# Nanobody substitutions against a Caudoviricetes helix-turn-helix DNA binding domain protein

Target: MKDTAPARARTTRTTELTTTRSLTLGDLGAFVRECEGEGWTPDASVTFHQQHGDRPGELSTYSLRVSETR

Starting nanobody, numbered sequentially along the chain: QVQLVESGGGSVQAGGSLRLSCAASGNIYLLERMGWFRQGPGKEREGVASINIGDGSTYYTDSVKGRFTISQDNAKNTIYLQMNSLKPEDTAMYFCAGRLSVELRSNGRKRYDYWGRGTQVTVSS

Predicted complex (target, then binder):
Amino acid sequence: MKDTAPARARTTRTTELTTTRSLTLGDLGAFVRECEGEGWTPDASVTFHQQHGDRPGELSTYSLRVSETR
Amino acid sequence: QVQLVESGGGSVQAGGSLRLSCAASGNIYLLERMGWFRQGPGKEREGVASINIGDGSTYYTDSVKGRFTISQDNAKNTIYLQMNSLKPEDTAMYFCAGRLSVELRSNGRKRYDYWGRGTQVTVSS
């Protein structure tokens, strides 16, 4: 018998701050405040991400992210 | 989250003055620019005036130049719109808006702007 129920979709919850300028201590504080307002707990893992600009005049982006997959 | 609360609206006769206030609270470090928009009866919402929070530079739409002045009190996280020489065509719901310096994203939803609920200004002839 084939199981026709779809696989349980994995969902990823994310809160992310992204900018093209250098991150500041104020940005970190604001990111924490935003995460608290979204219901993240203090043990949530924070990751830093950088995407390099590949074209002339294209700026790099800098991101702070918390995420979890359920 | 940023909350914006307008005050100072009301009714006034043509030629009169009103001063609108907009207080910002919450996660306000990220605000780069605040300003005023208005929507008159049967019209699209239009920008009126804005101020860069960091350097204080201002912008005004042509129809209000010389009559309206936007200003800020950084200690109170509040902007003001002094509205002088009011005309019936200034009648509108006035909204405070704030623009973020960064992109916030929660579950794919982007947030660049926050808006107040608006305050009514009515100018009678």

All structures and binding changes here are computed predictions, not measurements.

## Trial 1: isoleucine 28 to threonine

The binder's Ile28, in CDR1, makes no steady target contact. Does substituting threonine hurt predicted binding?

Yes, predicted binding suffers, and no reliable pose emerges. The contacts do not explain why. The starting design remains the current lead.

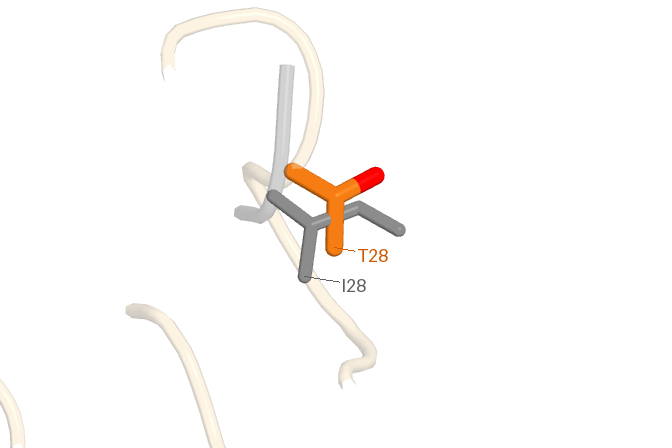
Isoleucine 28 to threonine, with the old side chain gray and the new orange; target residues, blue in close-ups, are too distant to appear. These views use one predicted model apiece and draw its polar contacts as dashes; the text goes by what most predictions agree on, which may be fewer bonds.

## Trial 2: glycine 26 to tyrosine, tyrosine 29 to arginine, serine 101 to lysine

In CDR1, Gly26 has no steady contact, while Tyr29 hydrogen-bonds to target Thr24 and rests against target Gly26, Asp27 and Ala30. In CDR3, Ser101 hydrogen-bonds to target Arg21. How do these substitutions alter the modelled interaction?

It is diminished, with no dependable pose. Added bulk or charge could be responsible, but the three effects cannot be separated.

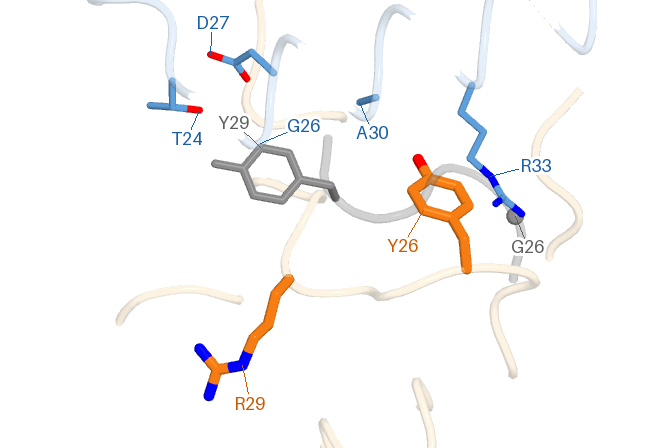
Tyrosine 29 to arginine and glycine 26 to tyrosine, overlaid on the earlier pose near target Thr24, Asp27 and Ala30.

## Trial 3: asparagine 27 to glutamine

The binder's Asn27, in CDR1, lies against target Ala30 and hydrogen-bonds to its backbone and to target Glu34. Does glutamine compromise predicted recognition?

Yes, and the pose becomes uncertain. Glutamine keeps the amide but adds a carbon, probably overshooting the partners on this helix.

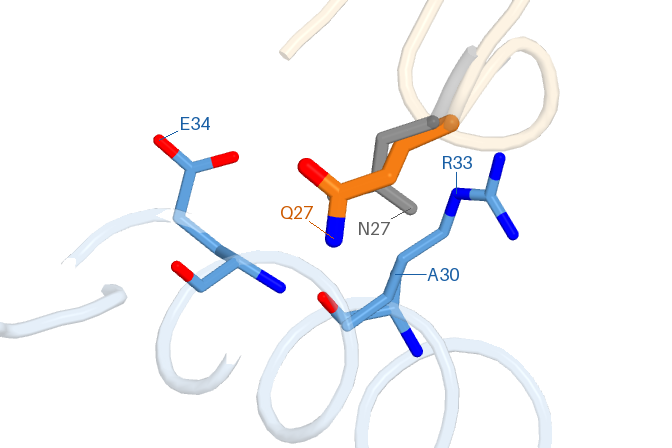
Asparagine 27 to glutamine, overlaid on the earlier pose beside target Ala30, Arg33 and Glu34.

## Trial 4: asparagine 27 to isoleucine, serine 101 to aspartate, asparagine 107 to aspartate

Asn27 and Ser101 make the hydrogen bonds just described. CDR3's Asn107 touches target Arg13 and bonds to the backbone of target Thr14. Is this variant expected to bind worse than the current lead?

Yes, it is predicted to bind worse, without a credible pose. Neither isoleucine nor aspartate can donate the side-chain hydrogen bonds that asparagine offers, a plausible but unisolated cause.

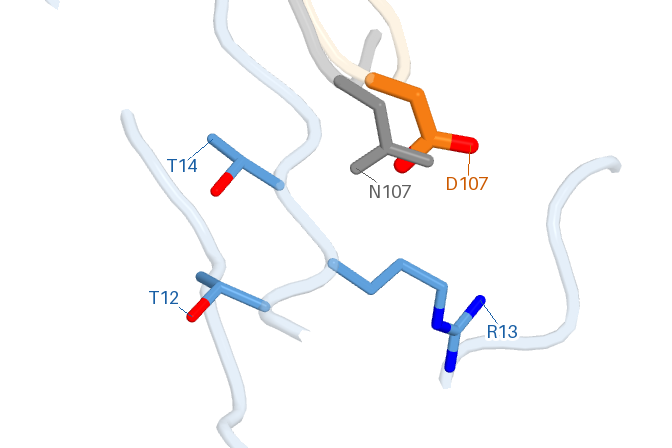
Asparagine 107 to aspartate beside target Thr12, Arg13 and Thr14.

## Trial 5: tyrosine 29 to glycine, serine 106 to phenylalanine, asparagine 107 to threonine

Tyr29 lies on the target helix, Asn107 meets the target strand, and CDR3's Ser106 hydrogen-bonds to target Glu38. Might these substitutions make a weaker predicted binder?

Yes, a weaker one, with no settled pose. Glycine gives up packing and phenylalanine cannot replace a hydroxyl, though any of the three could be at fault.

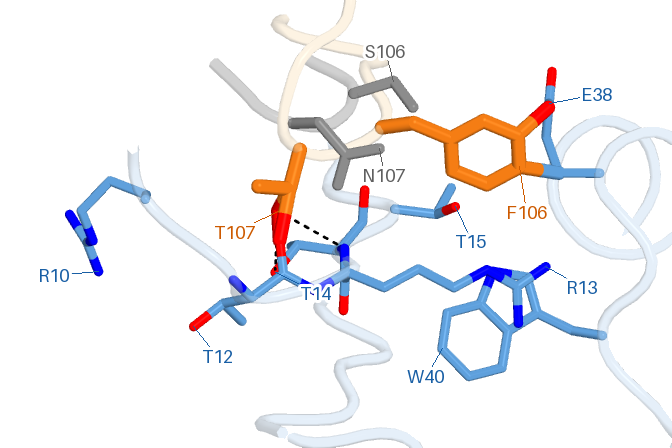
Asparagine 107 to threonine and serine 106 to phenylalanine near target Arg13, Thr14, Thr15 and Glu38.

## Trial 6: serine 106 to tyrosine

Ser106 contributes only its hydrogen bond to target Glu38. Is predicted binding worse or better with tyrosine?

Far better, and this becomes the current lead. Tyr106 packs against target Thr15 and Glu38 and hydrogen-bonds to target Glu34, although binder Tyr29 loses touch with target Ala30. The ring probably fills space between strand and helix while its hydroxyl reaches a carboxylate.

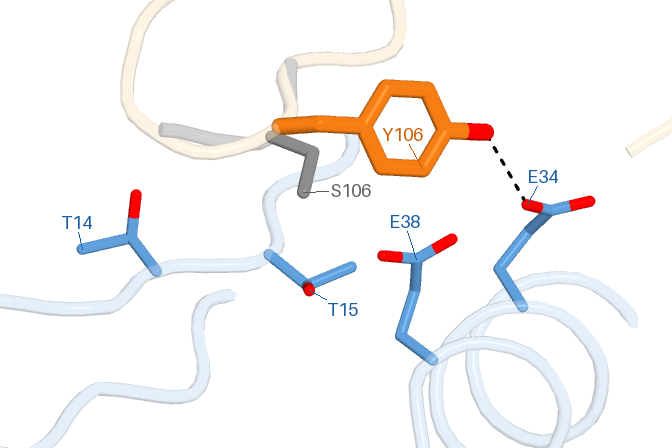
Serine 106 to tyrosine among target Thr14, Thr15, Glu34 and Glu38.

## Trial 7: valine 102 to tyrosine, leucine 104 to methionine

Both CDR3 residues touch target Leu17; Val102 also meets target Thr19, and Leu104 target Glu34. Does this pair hurt predicted binding?

Yes, it suffers badly, and no trustworthy pose remains. Reshaping both neighbours of Leu17 may disturb the fit, but neither can be blamed individually.

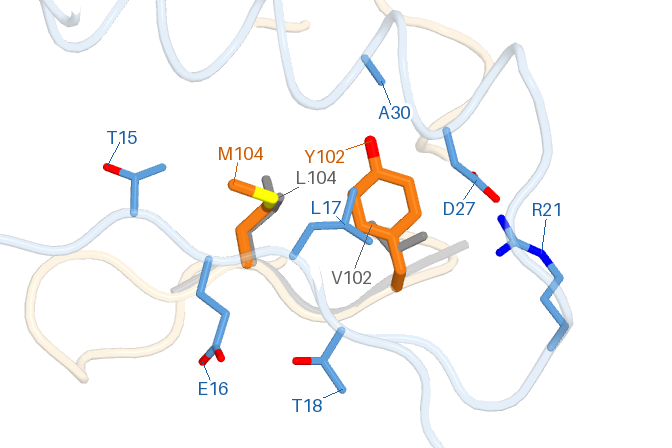
Valine 102 to tyrosine and leucine 104 to methionine around target Leu17, Thr18 and Asp27.

## Trial 8: tyrosine 29 to leucine, serine 101 to arginine, leucine 104 to methionine

Tyr29 now contacts target Thr24, Gly26 and Asp27. Ser101 only grazes target Arg21, and Leu104 lies against target Leu17 and Glu34. How do these substitutions alter the modelled interaction?

It is enhanced, and all three carry forward. Leu29 rests on target Ala30, and Met104 adds target Glu16 to leucine's contacts. Arg101 forms a salt bridge with target Asp27 and hydrogen-bonds to the backbone of target Ser22. It also touches target Arg21 despite their like charges, while binder Glu32 gains a salt bridge to that arginine. The new charge pairs may help, but credit cannot be divided.

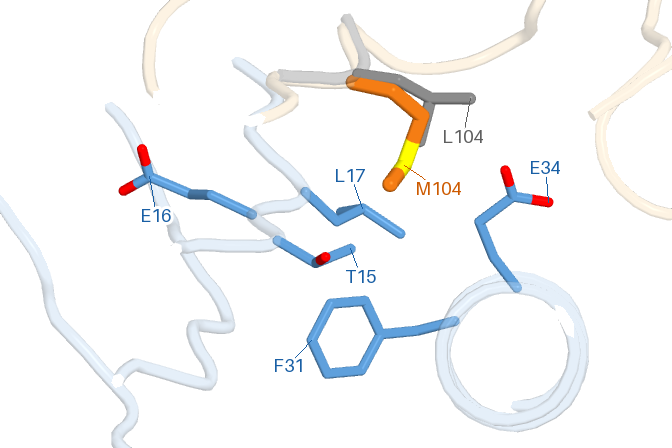
Leucine 104 to methionine near target Glu16, Leu17, Phe31 and Glu34.

## Trial 9: leucine 29 to methionine, valine 102 to glycine

Leu29 sits on target Ala30, and Val102 on target Leu17 and Thr19. Do these substitutions compromise predicted recognition?

Yes, severely, leaving the pose unresolved. Glycine uncovers Leu17 and may loosen the loop, although methionine could contribute too.

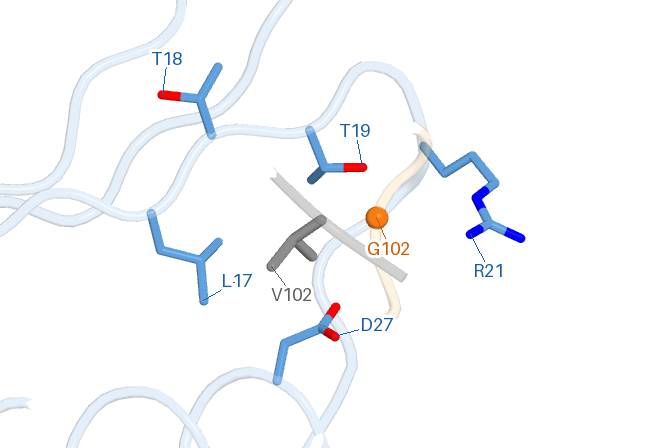
Valine 102 to glycine, overlaid on the earlier pose beside target Leu17, Thr18 and Thr19.

## Trial 10: valine 102 to tyrosine, tyrosine 112 to aspartate

Val102 touches target Leu17 and Thr19, while CDR3's Tyr112 has no steady contact. Is this variant expected to bind worse than the current lead?

No, it is predicted to bind better, and both substitutions are kept. Tyr102 spans target Leu17, Asp27 and Ala30 and hydrogen-bonds to Asp27, while binder Glu32 loses its salt bridge. Asp112 makes no lasting contact, so tyrosine is the likelier contributor, though it is not isolated. Its presence in trial 7 suggests that the surrounding residues matter.

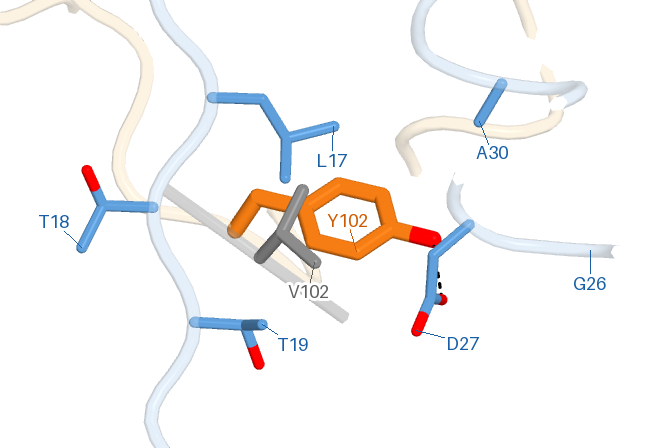
Valine 102 to tyrosine among target Leu17, Thr19, Asp27 and Ala30.

## Trial 11: leucine 30 to phenylalanine

CDR1's Leu30 now rests against target Glu34. Might phenylalanine make a weaker predicted binder?

Yes, a weaker one. Phe30 touches target Ala30 as well as Glu34, but binder Tyr102 loses Ala30 and binder Leu29 loses target Arg33. The larger ring seems to crowd its neighbours.

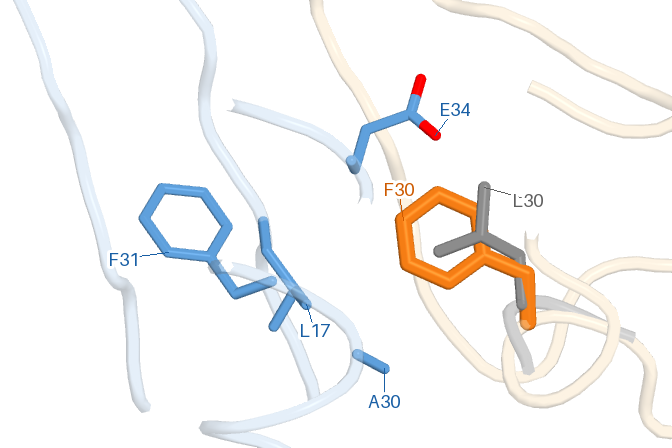
Leucine 30 to phenylalanine near target Leu17, Ala30, Phe31 and Glu34.

## Trial 12: tyrosine 102 to leucine

Tyr102 covers target Leu17, Asp27 and Ala30 and hydrogen-bonds to Asp27. Is predicted binding worse or better with leucine?

Worse. Leu102 contacts target Leu17, Thr19 and Asp27 but misses Ala30 and cannot make the hydrogen bond. In this background, tyrosine's reach and hydroxyl appear useful.

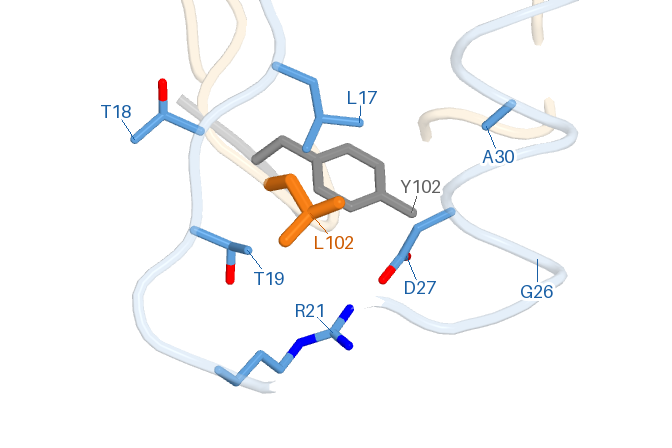
Tyrosine 102 to leucine near target Leu17, Thr19, Asp27 and Ala30.

## Trial 13: arginine 105 to serine, tyrosine 106 to serine

CDR3's Arg105 pairs backbone to backbone with target Glu16. Tyr106 packs against target Thr15, Glu34 and Glu38 and hydrogen-bonds to Glu34. Do two serines hurt predicted binding?

Yes, greatly, even though binder Arg111 gains salt bridges to target Glu34 and Glu38. Ser105 keeps the backbone pairing. Ser106 still bonds to Glu34 and touches Glu38, but loses Thr15. Given trial 6, the missing ring is the likely cause, though position 105 may share the blame.

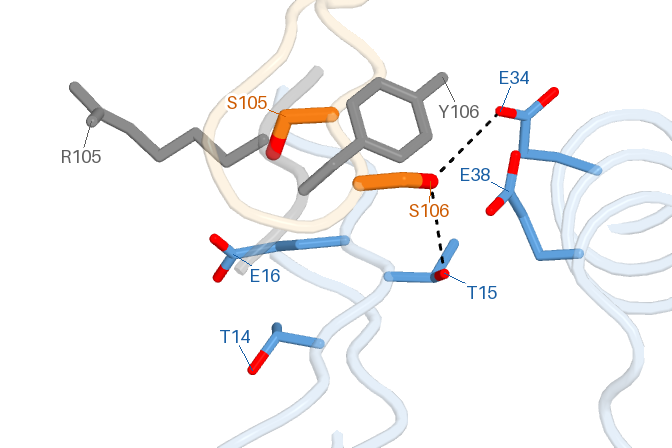
Arginine 105 and tyrosine 106 to serine beside target Thr15, Glu16, Glu34 and Glu38.

## Trial 14: asparagine 27 to lysine, glutamate 103 to proline, arginine 105 to methionine

Asn27 bonds to target Ala30 and Glu34 and touches target Arg33. In CDR3, the backbones of Glu103 and Arg105 pair with target Thr18 and Glu16. How do these substitutions alter the modelled interaction?

It is sharply diminished, with no reliable pose. Proline lacks the backbone hydrogen used in strand pairing, and lysine brings positive charge near Arg33. Either could matter, but no substitution is isolated.

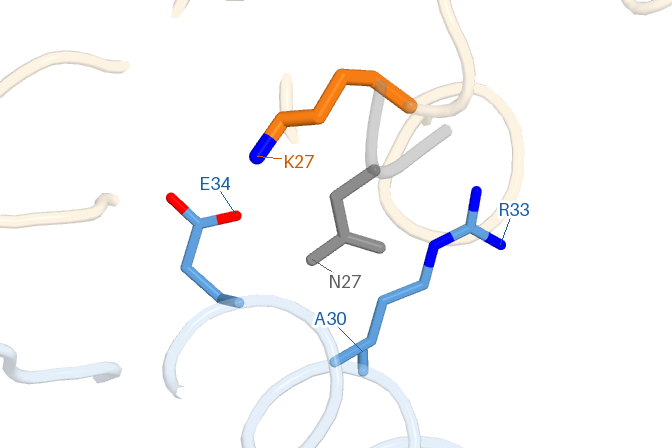
Asparagine 27 to lysine, overlaid on the earlier pose beside target Ala30, Arg33 and Glu34.

## Trial 15: leucine 30 to asparagine

Leu30 lies against target Glu34. Does asparagine compromise predicted recognition?

Yes, severely. Asn30 merely brushes target Gly26, Ala30 and Arg33, and binder Gln1 and Gly26 lose their hydrogen bonds to the helix. Together with trial 11, this suggests that a medium-sized nonpolar side chain seats this end of the binder.

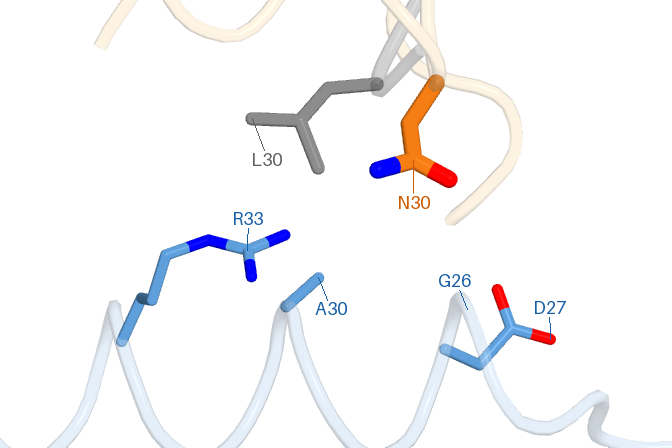
Leucine 30 to asparagine, with the old binder overlaid on the new pose near target Gly26, Ala30 and Arg33.

## Trial 16: leucine 29 to tyrosine

Leu29 packs against target Ala30 and Arg33. Is the tyrosine variant expected to bind worse than the current lead?

No, predicted binding is about the same, and leucine stays. Tyr29 covers target Gly26 and Ala30. Binder Asn27 gains a hydrogen bond to target Arg33 while binder Gly26 loses one, so the changes may simply balance.

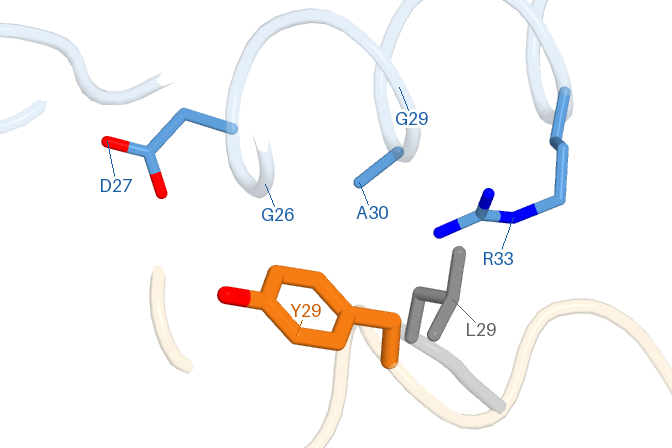
Leucine 29 to tyrosine near target Gly26, Asp27, Ala30 and Arg33.

## What this target wants from a binder

The best design comes from trial 10 and carries Leu29, Arg101, Tyr102, Met104, Tyr106 and Asp112. Its interface is confidently modelled, and it is predicted to bind far better than the start.

Final nanobody: QVQLVESGGGSVQAGGSLRLSCAASGNILLLERMGWFRQGPGKEREGVASINIGDGSTYYTDSVKGRFTISQDNAKNTIYLQMNSLKPEDTAMYFCAGRLRYEMRYNGRKRDDYWGRGTQVTVSS

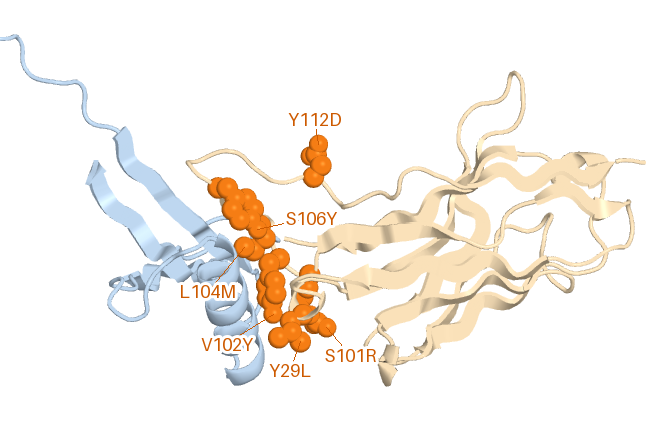
The final complex, with the target pale blue, the binder pale orange and the changed side chains as orange spheres.

The predictions favor a CDR3 that pairs through binder positions 103, 105 and 107 with the backbone of target Thr18, Glu16 and Thr14. Tyrosines at 102 and 106 bridge that strand and the helix, hydrogen-bonding to target Asp27 and Glu34, with a nonpolar residue at 104 covering target Leu17. Along the helix, they favor asparagine at binder position 27, leucine at 30, and leucine or tyrosine at 29. The case for Arg101 and Asp112 is less clear, since neither is tested alone and Arg101 ends up near target Arg21 without its salt bridge.

The predictions argue against lengthening Asn27, making position 30 bulkier or polar, shrinking either CDR3 tyrosine and, more tentatively, putting proline in the paired strand. Even a residue without steady contacts, such as binder Ile28, may not be free to change.